Biochemist: Which surface of the target does this antibody Fv cover?

Structural biologist: It covers a patch of helix, strands and loops on a DUF4440 domain-containing protein from Micrococcales. All structures and outcomes here come from a prediction model, so real binding may differ.

Biochemist: The target sequence is: MAGDVAELDSILADEFTLTHMTGYVQSKAEWLDAIDTGQMQYHRMETMEATINTEGTTPGLTARTLTDATIWGSRATWRLTLRSWFEPHEDEWVITRTVASTW

The starting design is: VH: QVQLQQSDAELVKPGASVKISCKASGYTFTDDYMHWVKQKPEQGLEWIGYINPYNGKTKYNEKFKGKATLTADKSSSTAYMQLNSLTSEDSAVYFCKMNSGSYWGQGTTLTVSS VL: DIVMTQSQKFMSTSLGNRVSVTCKASQNLHPVYAWFQQKPGQSPKTLIYSISPHLSGVPDRFTGSGSGTDFTLTINNVQSEDLAEYFCQQILRYPYTFGGGTKLEIK

Structure prediction before any mutation:
Amino acid sequence: MAGDVAELDSILADEFTLTHMTGYVQSKAEWLDAIDTGQMQYHRMETMEATINTEGTTPGLTARTLTDATIWGSRATWRLTLRSWFEPHEDEWVITRTVASTW
Amino acid sequence: QVQLQQSDAELVKPGASVKISCKASGYTFTDDYMHWVKQKPEQGLEWIGYINPYNGKTKYNEKFKGKATLTADKSSSTAYMQLNSLTSEDSAVYFCKMNSGSYWGQGTTLTVSS
Amino acid sequence: DIVMTQSQKFMSTSLGNRVSVTCKASQNLHPVYAWFQQKPGQSPKTLIYSISPHLSGVPDRFTGSGSGTDFTLTINNVQSEDLAEYFCQQILRYPYTFGGGTKLEIK
Repeated sequence: MAGDVAELDSILADEFTLTHMTGYVQSKAEWLDAIDTGQMQYHRMETMEATINTEGTTPGLTARTLTDATIWGSRATWRLTLRSWFEPHEDEWVITRTVASTW
Repeated sequence: QVQLQQSDAELVKPGASVKISCKASGYTFTDDYMHWVKQKPEQGLEWIGYINPYNGKTKYNEKFKGKATLTADKSSSTAYMQLNSLTSEDSAVYFCKMNSGSYWGQGTTLTVSS
Repeated sequence: DIVMTQSQKFMSTSLGNRVSVTCKASQNLHPVYAWFQQKPGQSPKTLIYSISPHLSGVPDRFTGSGSGTDFTLTINNVQSEDLAEYFCQQILRYPYTFGGGTKLEIK
């Protein structure tokens, strides 16, 4: 369900950043605004593989995805490896950082 | 197949208003934003703004606030742009463009002449 | 507003040559931009989105390059159908803004 900014806001840490496959880093506020204004539209996501990393103090998830999205006007099925890190927050887990690369 | 069909060319007098339509087909109209672009033959392209047909939310280039009003009719899958208080500076070709991909309307020529 | 500048308004070339159309942004675009082609009497057509390496239906002879504030559209092996006006656009921040255009002619 792409485009639900309020729901997405609740699972992201205040200091969340998204690093795009180009290396551009967006803050939480910038990324949520891009979704709200249509610069980022996530139509469909399919997870192909996922690996959980529990080593160290910060749990991580690495997922290979096929994401049908419009990214700054370009609509494609993006082959993205998403590396995400989590921290506990009030009995829930929030995402503190996601780094996208291609596969 | 996505198509954006715009209304016919308009010839109008200064001070009048005009409403240009952009009828969408080949996709779910409420699933994407619609942009509007102005082109003067010798001055290039200017982004006017967008509308989200799902909820009617708009964003305007500051240069066009008060000049342009964007609306959408879900039932007819048609986006509209109204231009008010027309002057010769508003004479241009106007395009609608789907946010995703490279789908443009054919353009609507507006001529403002006394 | 981010200003996009295409300093060359006209360019001339011969069939088969390589030509480069340049564009400069007033701010770092991280490179989030597009290039458009517009043939006489037609709507613009997207040639390049910077974040997507390949667009379906666009010949391989069109390539985009550059970073930060300086961007180039390169047309290799120019063909007669490449006679058009070419525009850059930044799509990073609203309001979206376009370069002034570069008209390509063949001598």

Structural biologist: Numbering runs sequentially along each chain, not by an antibody scheme. I label binder residues heavy or light; the others are the target's.

Biochemist: What does light Tyr94→Ser do in CDR-L3?

Structural biologist: The modelled interface deteriorates. The tyrosine hydrogen-bonds to the Thr37 backbone and lies against Thr37 and Gln39. Serine, probably too short, makes no lasting contact, and light Ile91 and light Leu92 lose their backbone bonds to Gln39.

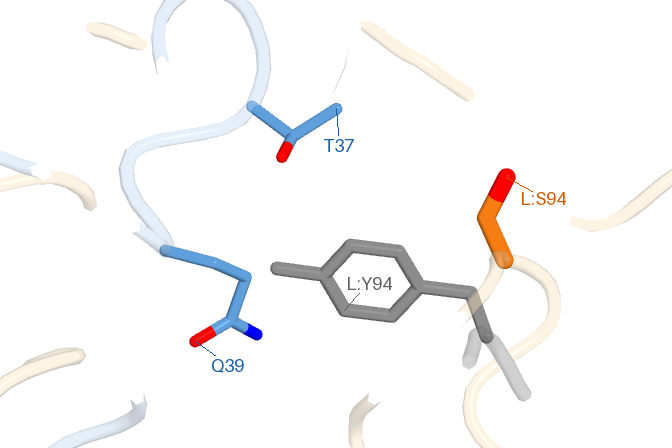
Light Tyr94→Ser beside Thr37 and Gln39, with the old side chain gray, the new one orange and target residues blue. Here and below, any dashes link polar atoms that lie close in one sampled model; only those that persist from model to model count as bonds in the text.

Biochemist: And light Ile91→Tyr, in the same loop?

Structural biologist: The interface deteriorates sharply, and the model cannot place the binder reliably. Isoleucine rests against Trp72 while its backbone bonds to Gln39; a tyrosine ring may be too bulky there.

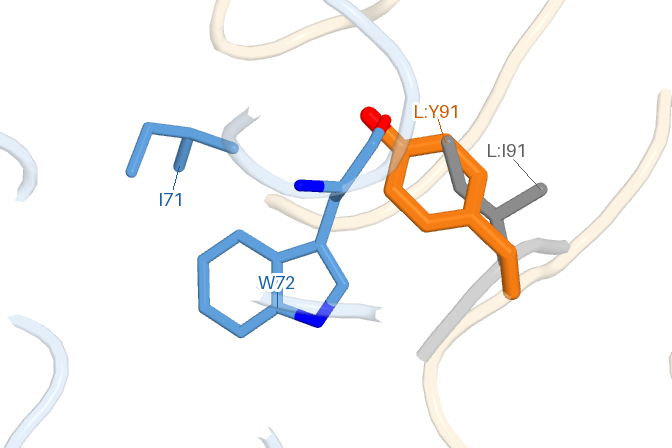
Light Ile91→Tyr near Ile71 and Trp72, with the variant overlaid on the earlier pose.

Biochemist: What about light Leu92→Phe next door?

Structural biologist: The modelled interface improves, making this the running best. Leucine touches Tyr24 and Trp72; phenylalanine here touches only Tyr24, and the backbone bond to Gln39 persists. No contact is added, though an aromatic ring may fit Tyr24 better.

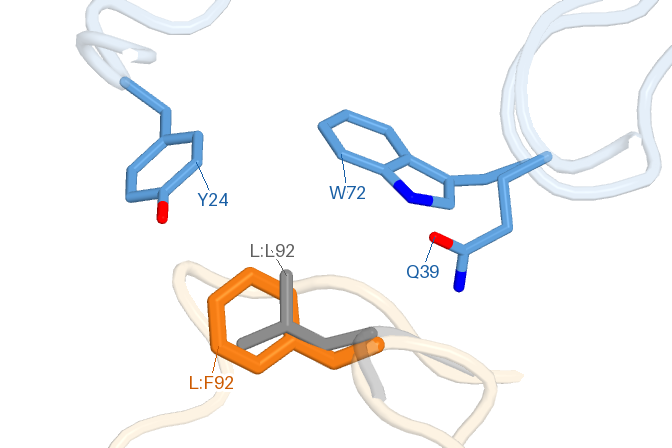
Light Leu92→Phe with Tyr24, Gln39 and Trp72.

Biochemist: Suppose heavy Tyr50→Leu, in CDR-H2, accompanies light Tyr94→Ser.

Structural biologist: The interface deteriorates relative to the running best. Heavy Leu50 still meets Thr37, but light Ser94 again gives up the tyrosine's contacts, and light Tyr96 loses its bond to Gln39. A new salt bridge from heavy Lys59 to Asp33 evidently does not compensate.

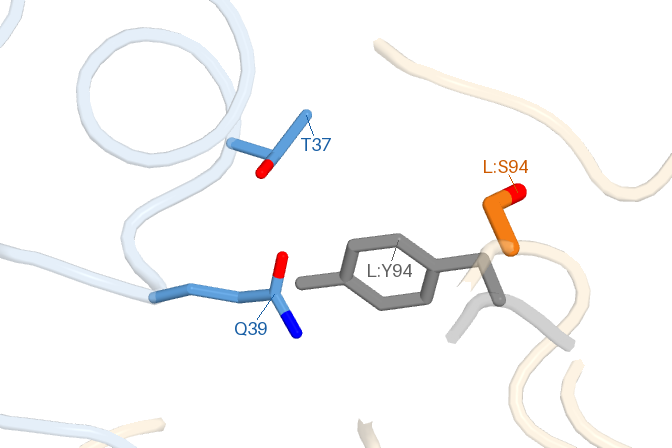
Light Tyr94→Ser with Thr37 and Gln39.

Biochemist: How does light Phe92→Lys fare?

Structural biologist: It brings a large deterioration, with no trustworthy pose. Leucine and phenylalanine both offer Tyr24 a nonpolar surface, so I infer that a charged side chain suits this spot poorly.

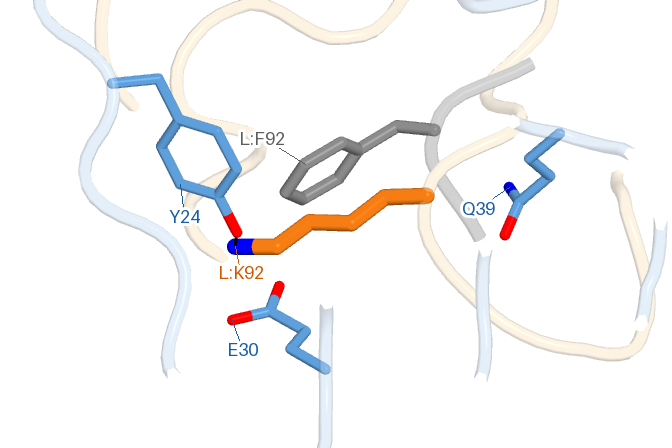
Light Phe92→Lys near Tyr24, Glu30 and Gln39.

Biochemist: What happens with heavy Asp32→Asn in CDR-H1?

Structural biologist: The modelled interface deteriorates greatly. Aspartate hydrogen-bonds to Gln41, which asparagine only grazes, and heavy Ser100 loses its hold on Thr70 and Arg75. The two side chains are similar in shape, so the negative charge may matter, perhaps because Arg75 is nearby.

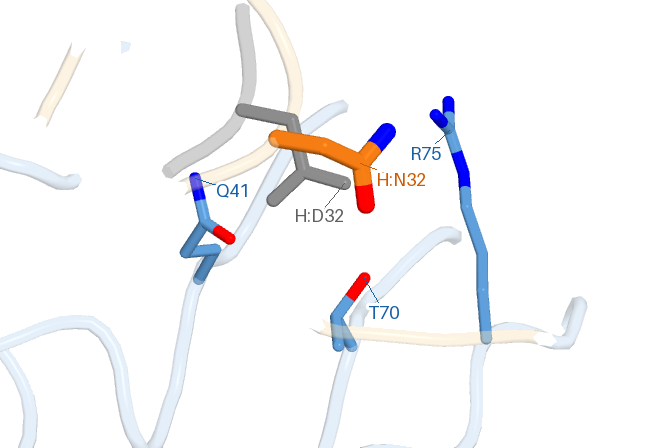
Heavy Asp32→Asn with Gln41, Thr70 and Arg75.

Biochemist: And light Arg93→Leu with light Tyr96→Leu, both in CDR-L3?

Structural biologist: The interface is about as good as before, so the running best stays. The arginine's bond to Tyr24 and salt bridge to Glu30 disappear, as does the tyrosine's bond to Gln39, and the leucines contribute little contact. Those polar links seem dispensable, perhaps because water can replace them.

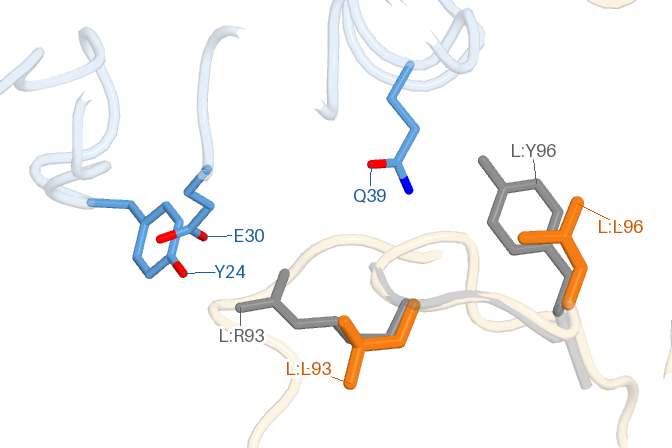
Light Arg93→Leu and light Tyr96→Leu near Tyr24, Glu30 and Gln39.

Biochemist: What comes of heavy Tyr33→Met in CDR-H1 plus heavy Gly101→Arg in CDR-H3?

Structural biologist: Together they make the interface deteriorate. Methionine keeps contact with Thr37 and Gly38, but lacks the tyrosine's contact with Gln41 and its bonds to the Asp36 and Gly38 backbone. The glycine's backbone bond to Gly73 gives way to a positive charge beside Arg75. Either substitution could be responsible.

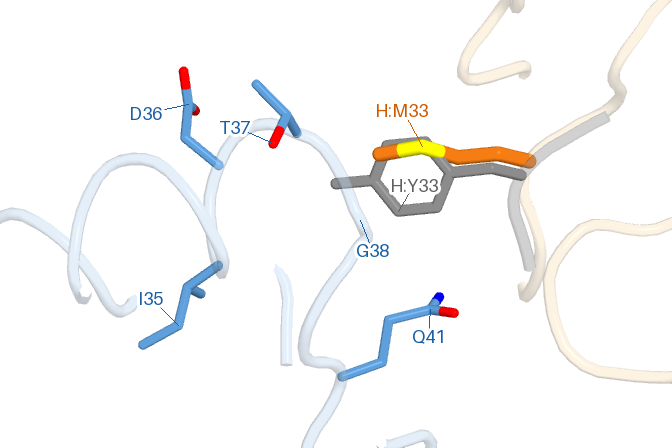
Heavy Tyr33→Met with Ile35, Asp36, Thr37, Gly38 and Gln41.

Biochemist: How about heavy Tyr33→Phe with light Ile91→Val?

Structural biologist: This step improves the modelled interface, and both substitutions carry forward. Phenylalanine drops the hydrogen bonds yet still covers Thr37, Gly38 and Gln41, suggesting that the ring matters more than the hydroxyl. Valine keeps isoleucine's contacts with Trp72 and Gln39. The contacts do not explain the gain, and neither change can take sole credit.

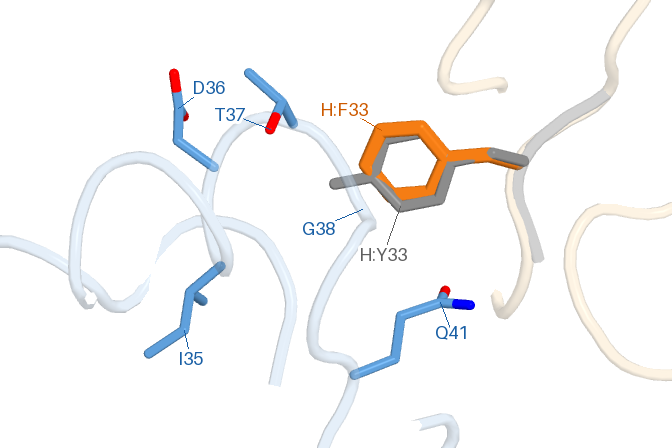
Heavy Tyr33→Phe with Ile35, Asp36, Thr37, Gly38 and Gln41.

Biochemist: What does light Pro53→Tyr do in CDR-L2?

Structural biologist: The interface holds about level, and the proline stays. It touches Trp78, whereas tyrosine finds no consistent partner, so that contact appears to matter little.

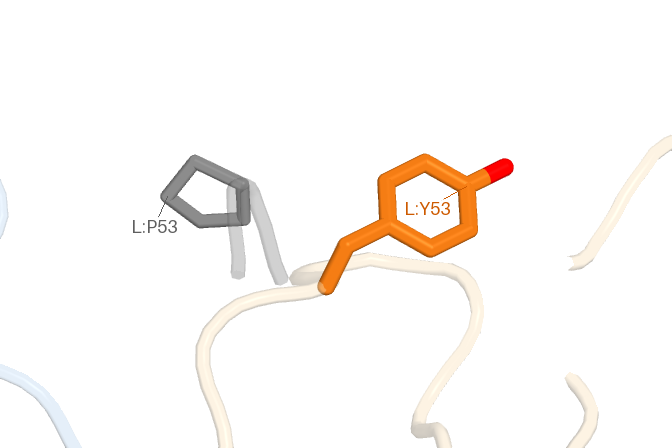
Light Pro53→Tyr, with the old binder overlaid on the new pose and no target residue near enough to draw.

Biochemist: And heavy Tyr54→His in CDR-H2 with light Ile51→Leu in CDR-L2?

Structural biologist: There is no real change, and neither is kept. Heavy position 54 has no stable target contact with either ring. Light Ile51 touches Met21, Thr22, Ile71, Trp72 and Trp78, while leucine reaches only Trp72, so this broad packing seems less important than it looks.

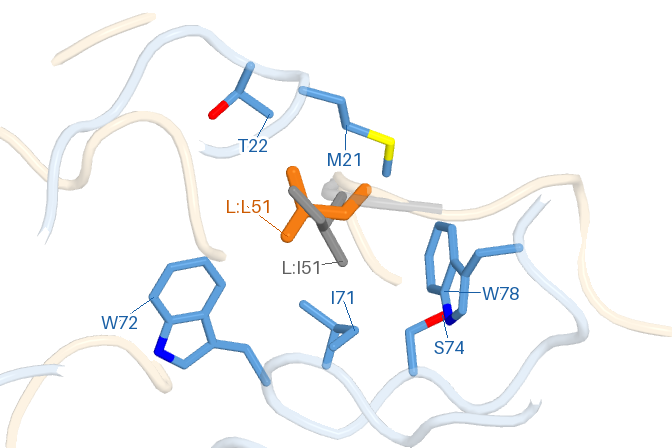
Light Ile51→Leu with Met21, Thr22, Ile71, Trp72, Ser74 and Trp78.

Biochemist: What about light Tyr49→His, in the framework, with light Tyr96→Trp?

Structural biologist: The modelled interface improves, and the pair joins the running best. Light Tyr49 lies against Gly73 and Ser74; histidine keeps the Ser74 contact and hydrogen-bonds to the Trp72 backbone. Light Trp96 has no lasting contact, and both it and light Val91 lack the earlier bonds to Gln39. Light Ile51 trades Trp72 and Trp78 for Ser74. The histidine bond is a plausible cause, but this step does not isolate it.

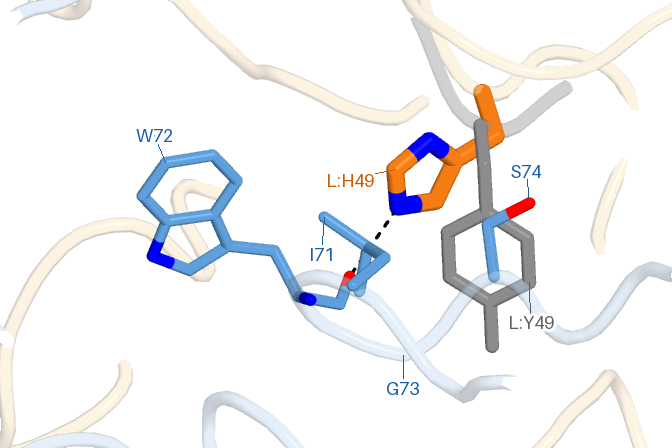
Light Tyr49→His with Ile71, Trp72, Gly73 and Ser74.

Biochemist: Suppose heavy Asp32→Trp comes with light Tyr94→Pro.

Structural biologist: The deterioration is severe, leaving no dependable pose. The aspartate now only brushes Gln41, His43 and Arg75, but tryptophan removes its charge and adds bulk. Proline cannot supply the tyrosine's ring or hydroxyl at Thr37 and Gln39. Either could be to blame.

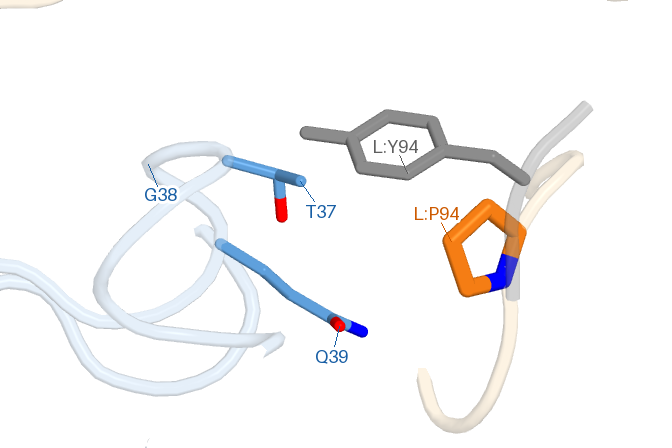
Light Tyr94→Pro near Thr37, Gly38 and Gln39.

Biochemist: And heavy Ser100→Thr in CDR-H3 with light Tyr94→Phe?

Structural biologist: The interface deteriorates. Both new residues preserve the packing, but threonine loses the serine's hydrogen bond to Thr70, and phenylalanine loses the one to the Thr37 backbone. Bonds from heavy Asp31 and heavy Asn99 to Gln41 also go. The lost bonds probably matter, though their shares cannot be separated.

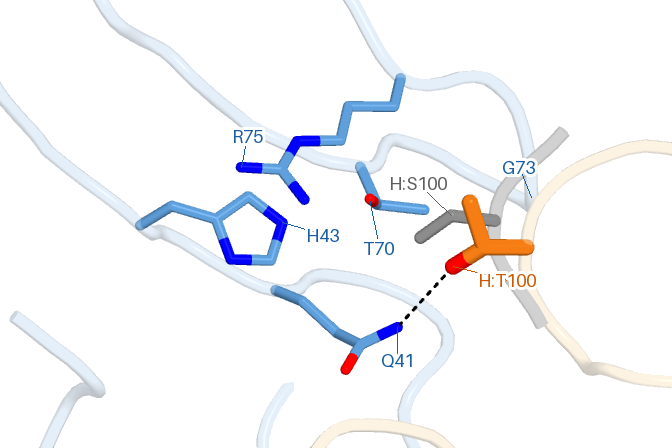
Heavy Ser100→Thr with Gln41, His43, Thr70, Gly73 and Arg75.

Biochemist: What does light Tyr94→Arg do alone?

Structural biologist: The modelled interface deteriorates steeply, and the pose becomes uncertain. Arginine is long and can donate hydrogen bonds, but presumably cannot reproduce the fit of a flat, hydroxyl-tipped ring against Thr37 and Gln39.

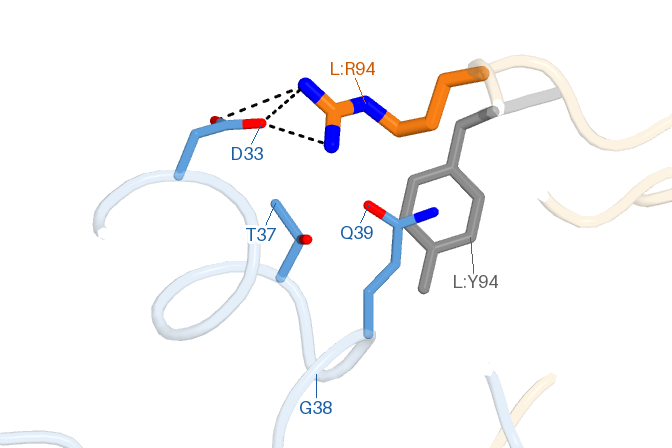
Light Tyr94→Arg near Asp33, Thr37, Gly38 and Gln39.

Biochemist: How do heavy Asp32→Ser and heavy Phe33→Thr fare?

Structural biologist: The interface deteriorates markedly. Serine, lacking the aspartate's charge, just skims Gln41, and threonine hardly reaches the Thr37, Gly38 and Gln41 surface that phenylalanine covers. Heavy Ser100 lets go of Thr70, and a new salt bridge from heavy Asp31 to Arg75 does not rescue the pair.

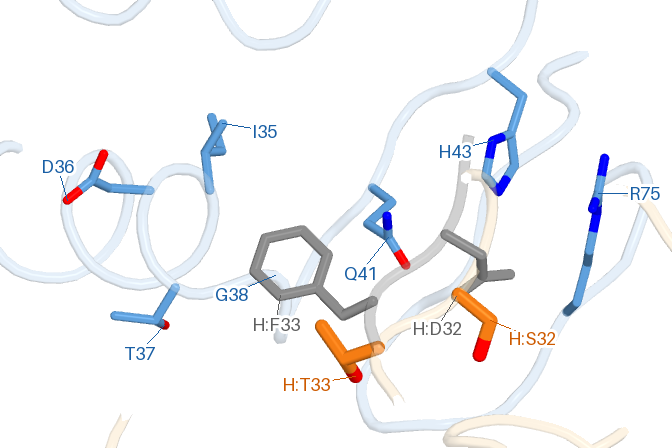
Heavy Phe33→Thr and heavy Asp32→Ser with Ile35, Asp36, Thr37, Gly38, Gln41, His43 and Arg75.

Biochemist: Which design comes out best overall?

Structural biologist: The one with heavy Tyr33→Phe and light Tyr49→His, Ile91→Val, Leu92→Phe and Tyr96→Trp. Its modelled interface is confidently placed and greatly improved over the start. Its sequence is: VH: QVQLQQSDAELVKPGASVKISCKASGYTFTDDFMHWVKQKPEQGLEWIGYINPYNGKTKYNEKFKGKATLTADKSSSTAYMQLNSLTSEDSAVYFCKMNSGSYWGQGTTLTVSS VL: DIVMTQSQKFMSTSLGNRVSVTCKASQNLHPVYAWFQQKPGQSPKTLIHSISPHLSGVPDRFTGSGSGTDFTLTINNVQSEDLAEYFCQQVFRYPWTFGGGTKLEIK

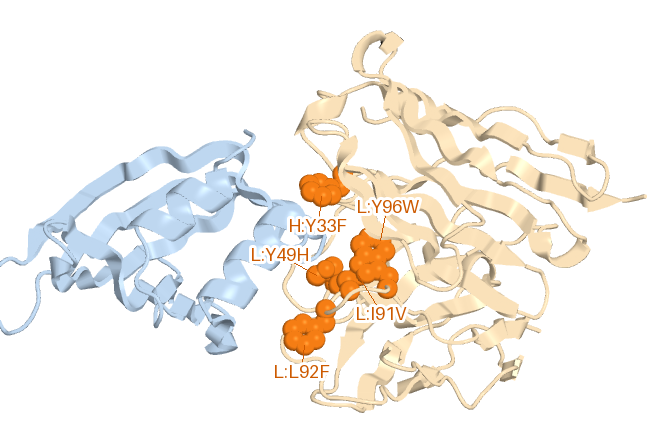
The whole final complex, with the target pale blue, the binder pale orange and side chains that differ from the start as orange spheres.

Biochemist: So what does this target want from a binder?

Structural biologist: The predictions favor rings against the stretch from Thr37 to Gln41: phenylalanine at heavy 33, and tyrosine, with its hydroxyl, at light 94. They favor phenylalanine at light 92 against Tyr24 and, in the final design, Trp72, with a compact aliphatic residue at light 91. Near Thr70, Gly73 and Arg75, they favor keeping heavy Asp32, Ser100 and Gly101, and light His49 offers a bond to the Trp72 backbone, though only the aspartate is tested alone.

Light positions 51, 53, 93 and 96 and heavy 54 appear more forgiving. The predictions argue against a bulky ring at light 91, positive charge at light 92 or 94, a small residue at light 94, loss of the charge at heavy 32 and, less certainly, arginine beside Arg75.